Researcher: The target is a propanediol utilization protein from unclassified Elusimicrobiota.

Target sequence: MQANISLGLIELSSIARGIETLDAMCKAAGVNPEVHQAISKGKYIIVVSGPLGEVESSLAKGAEIGGNAVLANHIIRNVHSGALAALNKKVKPASIEAVGIVETKEALPALFAADAAAKAAFVHVAEVNTGKGIGGKGYFTVVGEPGAVRTAVSAGVKAIGEDAVVSRIVIPNAHEHIGAAI

Starting minibinder sequence: MTLLEKLMERFPGVPIAVQVFAIVRGIYGGPPEVDQDIEDAADDFMKDNADEIMEVYEEWKNQ

Predicted starting complex, target first:
């Protein structure tokens, strides 16, 4: 994915409806389907990329087709490069002082929240998990100075709302072995 | 696999913050910051599953 791009995120409670939604989104606008796959609990996730206008058109169509199967949908304007780099990938920090983790009920809100967190404070995004091995949930991990991590976690939670959050934790002074443990 | 990933695999219904709390406070002695309901759940989790949590820790440490 290229810098200064927008993302359209849509998560569906039905795999069949998800595939129909993906097809409609790709036909409706000039977007690139970066992620399109089933995850646990019979859910389907779609991440499209492109210029904001194309992403907006694509997601509007996706929400229409997805209908009552839509569990979450979000647009990220100019996605933060750190959040994008950590999408379903561990990005090791140079050092660890504080660690923050936010767990989300649906998978794709973790990416939306991670982007908001990374934009709110100078933190390193270590991971954004959008449904891999965690029962169709999501989470993100940030690392930095304690104040920055607290700010980033708060911003991520605010972006998706408390009802979307399963849990959150801040470790303000992580033990030297925490990096290997988490 | 990290220790957290092994714990999440063993305890798939337990919130991530509860499991991270167990690692930080239970194993390494650090002071995590969590909401009160998560702290209460983590205390119960550690109390009820201490032997199994330590088993997972030893397995991970020896890999």
């Amino acid at each position: 994915m290229q810098a200064n791009i927008s993302l359209g995120l849509i998560e569906l409670s039905s795999i069949a409806r998800g595939i129909e939604t993906l097809d409609a989104m790709c036909k409706a606008a000039g977007v690139n389907p970066e992620v399109h796959q089933a995850i646990s609990k019979g859910k389907y996730i779609i991440v499209v990329s492109g210029p904001l206008g194309e992403v907006e058109s694509s997601l509007a169509k996706g929400a229409e087709i997805g209908g009552n199967a839509v569990l979450a949908n979000h647009i990220i304007r100019n996605v933060h490069s750190g959040a994008l780099a950590a999408l379903n990938k561990k990005v090791k920090p140079a050092s660890i002082e504080a660690v923050g983790i936010v767990e989300t009920k649906e998978a794709l809100p973790a990416l939306f929240a991670a982007d908001a967190a990374a934009k709110a404070a100078f933190v390193h995004v270590a991971e954004v998990n959008t449904g891999k091995g965690i029962g169709g949930k999501g989470y993100f991990t940030v690392v930095g100075e304690p104040g920055a991590v607290r700010t980033a976690v708060s911003a991520g939670v605010k972006a998706i709302g408390e009802d979307a959050v399963v849990s959150r934790i801040v470790i303000p002074n992580a033990h030297e072995h925490i990096g290997a443990a988490i | 696999m990290t220790l957290l990933e092994k714990l999440m695999e063993r305890f798939p219904g337990v919130p991530i913050a509860v499991q991270v709390f167990a690692i930080v406070r239970g194993i390494y002695g650090g002071p995590p910051e969590v909401d009160q309901d998560i702290e209460d759940a983590a205390d119960d989790f550690m109390k009820d599953n201490a032997d199994e949590i330590m088993e997972v820790y030893e397995e991970w440490k020896n890999q």

Modeller: Every structure and outcome here reflects how a prediction model sees the interface, and none is a laboratory measurement.

Researcher: The first design makes V20->T in the binder's second helix, where valine rests against target I169 and I171. What happens?

Modeller: The mutation is predicted to be deleterious, so the starting design remains the baseline. The variant has no reliable placement on the target. Threonine is about valine's size but replaces a methyl with a hydroxyl, which is probably costly to bury against isoleucines.

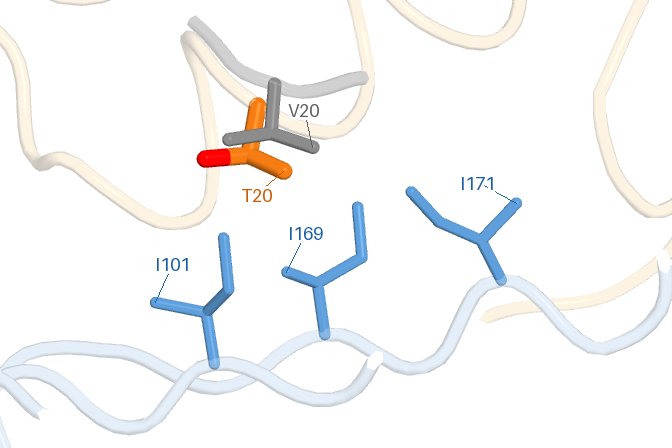
V20->T is overlaid on the baseline pose, with the old side chain gray, the new one orange, and target I101, I169 and I171 blue. The close-ups each come from a single predicted structure, whose polar contacts are dashed; a bond that most other predictions lack is treated as absent in the text.

Researcher: Further along that helix, binder Y28 lies against target H175, H177 and I178. How does Y28->F fare?

Modeller: It is predicted to be beneficial and joins the baseline. F28 contacts target H177, I178 and A181. Elsewhere, binder P12 gains a backbone hydrogen bond to target K137, and binder I16 reaches target I101. Without its hydroxyl, the ring may sit more comfortably beside the nonpolar I178 and A181.

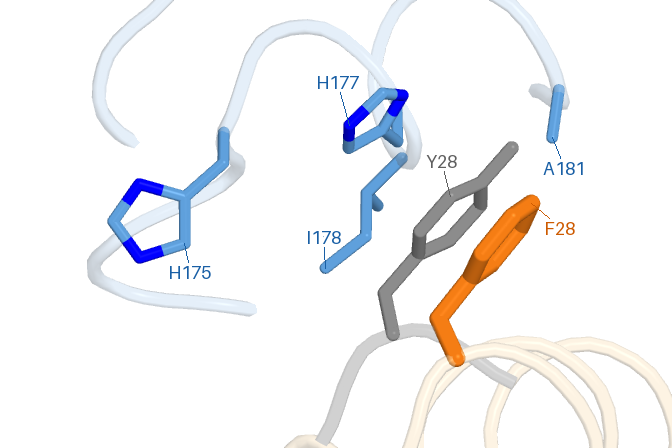
Y28->F is shown with target H175, H177, I178 and A181.

Researcher: In this baseline, binder loop residue D35 only grazes target V170. What about D35->E?

Modeller: The prediction is strongly deleterious, with no dependable bound arrangement, so aspartate stays. Glutamate keeps the charge and adds just a methylene, and that faint contact doesn't explain so large a loss.

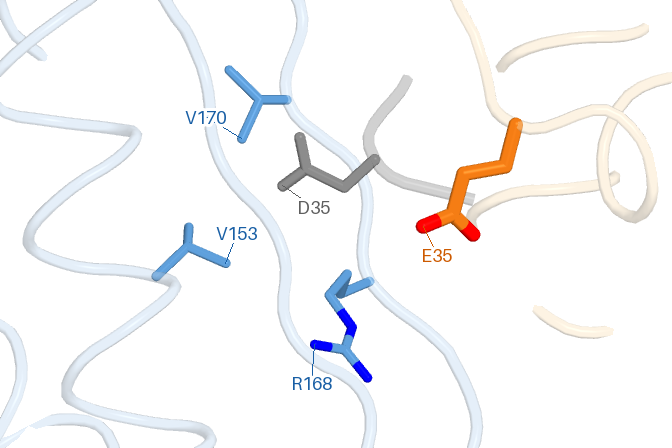
D35->E is overlaid on the baseline pose near target V153, R168 and V170.

Researcher: And F21->Y, where the binder's second helix brushes target I169?

Modeller: This is predicted to be strongly deleterious, leaving the binder's position uncertain. The added hydroxyl might lack a hydrogen-bond partner, though the slight contact offers little evidence. F21 is kept.

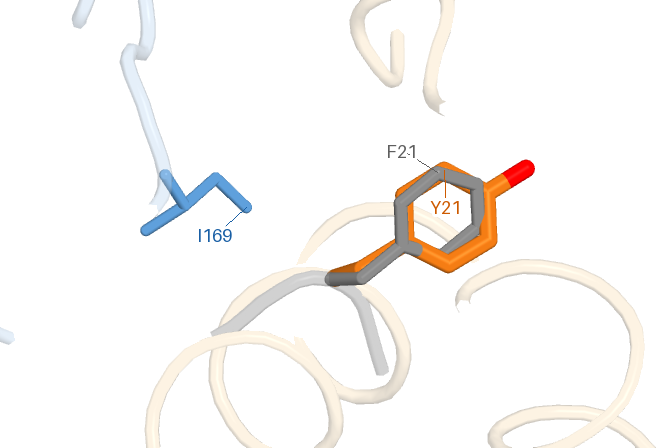
F21->Y is superimposed on the baseline pose beside target I169.

Researcher: Binder I23, on the same helix, makes glancing contact with target A181. What does I23->Y do?

Modeller: A large deleterious effect is predicted, so I23 remains. No convincing complex emerges. Perhaps the bulky ring crowds the end of the target chain or disturbs the binder's own packing.

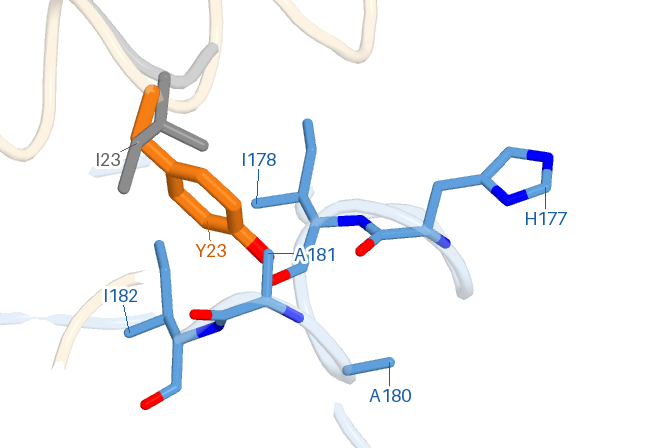
I23->Y is laid onto the baseline pose near target H177, I178, A180, A181 and I182.

Researcher: In the binder's first helix, M8 nestles against target I134 and Y139. How does M8->V compare?

Modeller: It is predicted to be severely deleterious and is dropped. Its contacts can't be assigned reliably. Valine is still hydrophobic, but it is shorter, branched near the backbone and less suited to helices, so it probably can't fill methionine's space.

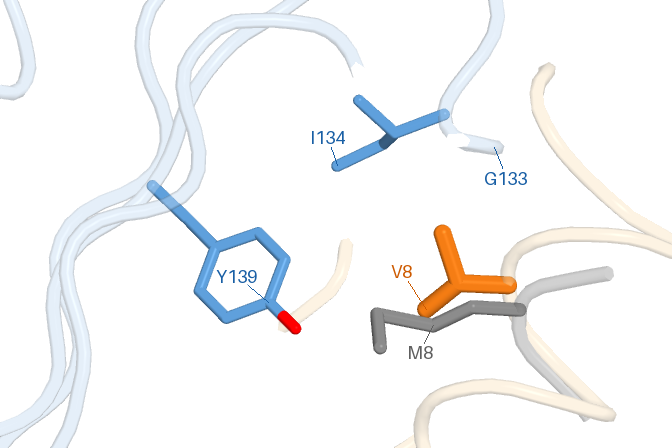
M8->V is shown with target G133, I134 and Y139.

Researcher: What about V14->Q, in a binder loop that lightly touches target K137?

Modeller: That design is predicted to be strongly deleterious, and V14 stays. The variant finds no clear docking position. The marginal contact doesn't account for this, though valine might help shape the loop.

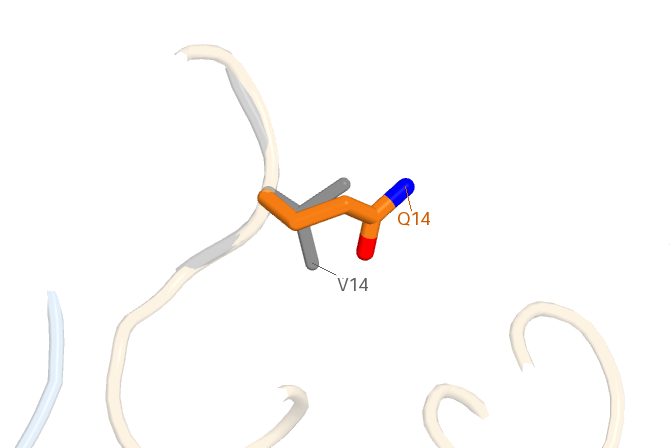
V14->Q is overlaid on the baseline pose, with no target residue close enough to draw.

Researcher: Back at binder M8, against target I134 and Y139, what comes of M8->Q?

Modeller: Glutamine is also predicted to be strongly deleterious, with no trustworthy pose, so methionine is retained. Glutamine has similar reach but a polar tip. Together with valine, it suggests that this position needs both length and nonpolar character.

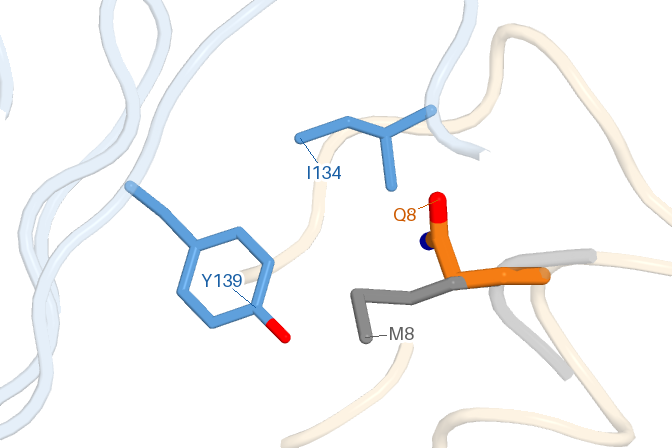
M8->Q appears beside target I134 and Y139.

Researcher: Near the binder's N-terminus, T2 contacts target A181 and I182 and hydrogen-bonds to the I182 backbone. What follows from T2->I?

Modeller: The predicted effect is heavily deleterious, so threonine stays. The binder can no longer be placed with any certainty. Isoleucine's side chain cannot hydrogen-bond, and a small polar residue may better suit this spot just ahead of the first helix.

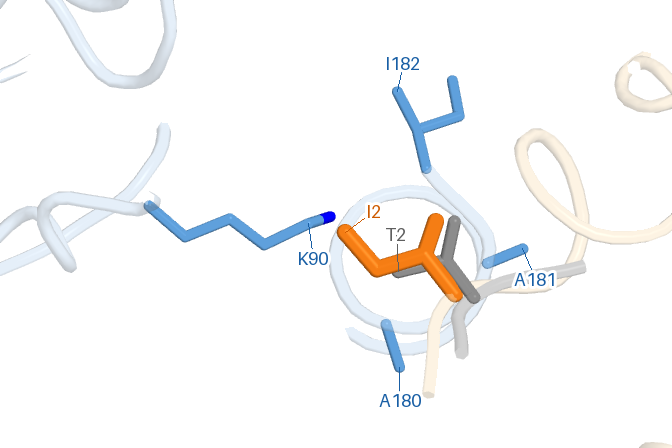
T2->I is superimposed on the baseline pose near target K90, A180, A181 and I182.

Researcher: Binder loop residue E33 forms a salt bridge with target R150 and leans on target P172. And E33->K?

Modeller: Reversing the charge is predicted to be strongly deleterious, and the baseline is unchanged. No well-defined complex results. Lysine would replace an attraction to R150 with repulsion, which is the likely cause.

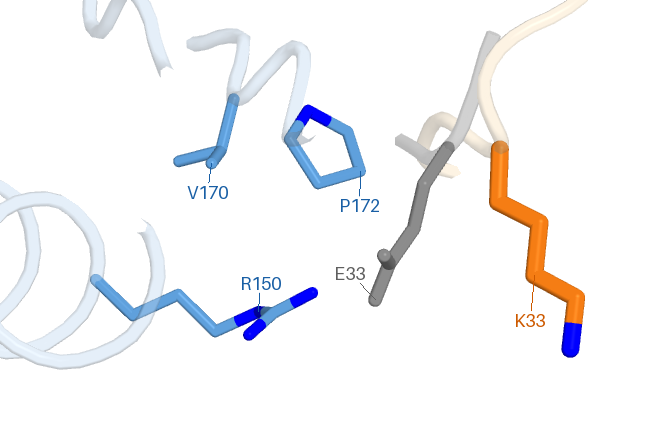
E33->K is shown with target R150, V170 and P172.

Researcher: In the same binder loop, P31 has no consistent target contact. How does P31->E turn out?

Modeller: It is predicted to be strongly beneficial, and the baseline now carries both F28 and E31. The glutamate itself only skims target P172. However, binder A17 gains contact with target S167, binder P32 meets target I169, and binder E33 makes a backbone-to-backbone hydrogen bond with target V170. The binder also loses the hydrogen bonds from T2 to target I182 and from P12 to target K137, along with M8's contact with target Y139. Removing a rigid proline may let the loop settle along the target strand, though that can't be separated from the effect of adding a charge.

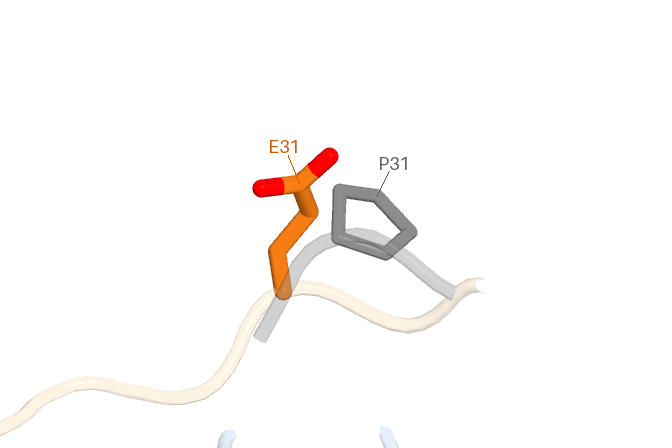
P31->E is shown with no target residue near enough to draw.

Researcher: Binder D35 now forms a salt bridge with target R168. What does D35->E do on this baseline?

Modeller: Here it is predicted to be neutral, so D35 stays. E35 keeps the salt bridge but approaches the like-charged target E162. Binder I23 and F28 gain contacts with target I182 and A181, respectively, while binder W60 loses target A180. Since the same mutation fares so poorly before P31->E, tolerance for the longer side chain probably depends on how the loop sits.

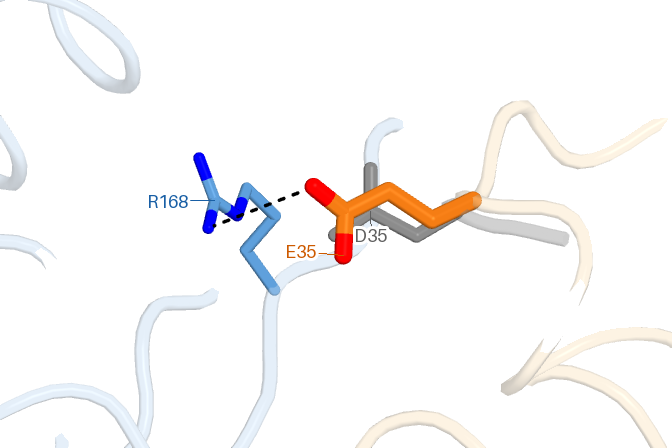
D35->E appears with target R168.

Researcher: R25, in the binder's second helix, makes no lasting contact with the target. What about R25->Y?

Modeller: The prediction is neutral, and the mutation isn't carried forward. Tyrosine doesn't engage the target either, which may explain the tolerance. Binder I23, F28 and W60 show the same contact shifts as in the previous design.

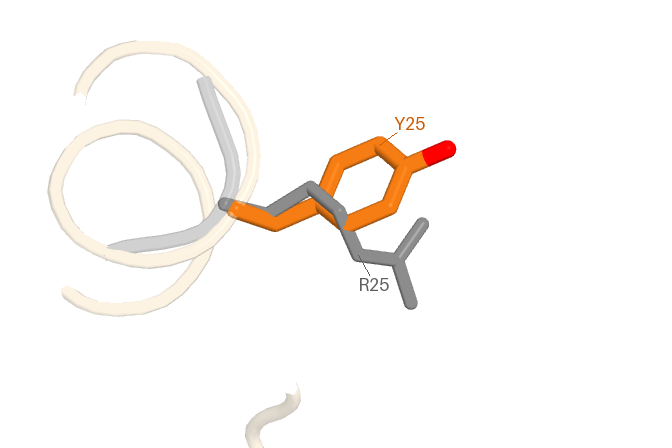
R25->Y is shown without target residues, as none lies close enough.

Researcher: Binder T2 now simply rests against target I182. How does T2->N do?

Modeller: Asparagine is predicted to be neutral, so T2 remains. N2 touches target A181 and I182 and restores the hydrogen bond to the I182 backbone, with no net advantage. This fits a preference for small polar residues, although the isoleucine result comes from a different baseline.

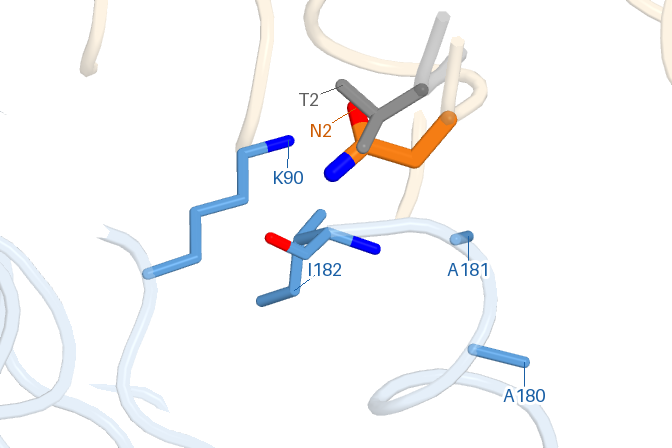
T2->N is shown with target K90, A180, A181 and I182.

Researcher: Binder E33 now pairs with target R150, contacts target V170 and P172, and shares a backbone hydrogen bond with V170. What happens with E33->G?

Modeller: It is predicted to be strongly deleterious, with no credible bound pose, and E33 is kept. Glycine removes the side chain and may loosen the loop. Both lysine and glycine forfeit the salt bridge, suggesting that the acidic group matters.

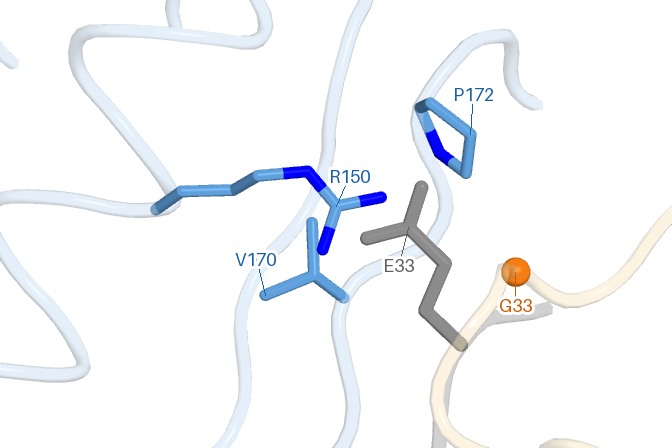
E33->G appears beside target R150, V170 and P172.

Researcher: Which design is best overall?

Modeller: The one carrying Y28->F and P31->E. Together they are predicted to be strongly beneficial relative to the start, and the modelled interface is well defined.

Final sequence: MTLLEKLMERFPGVPIAVQVFAIVRGIFGGEPEVDQDIEDAADDFMKDNADEIMEVYEEWKNQ

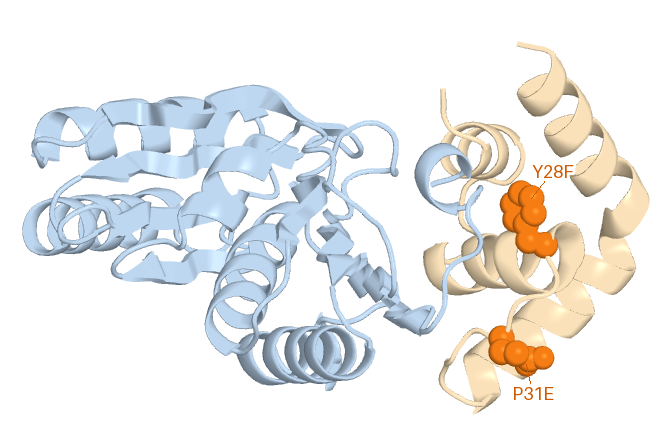
The whole final complex shows the target in pale blue and the binder in pale orange, with binder F28 and E31 as orange spheres.

Researcher: What does this target want from a binder?

Modeller: The predictions favor a nonpolar face on the binder's second helix, with V20 and V24 over the target strand bearing I169 and I171, and phenylalanine at 28 against target H175, H177 and I178. They also favor an acidic loop, with binder E33 paired to target R150, D35 paired to target R168, and glutamate rather than proline at 31.

Backbone hydrogen bonds join binder L3 and L4 to target A181, I16 to target E103, and A17 to target S167, while binder E5 pairs with target K90. Side-chain preferences at those positions are untested.

On the binder, the predictions argue against a polar residue at 20, tyrosine at 21 or 23, and losing the acid at 33. They support a small polar residue at 2, and keeping M8 and V14, since even positions with little target contact in the final design can be sensitive to change.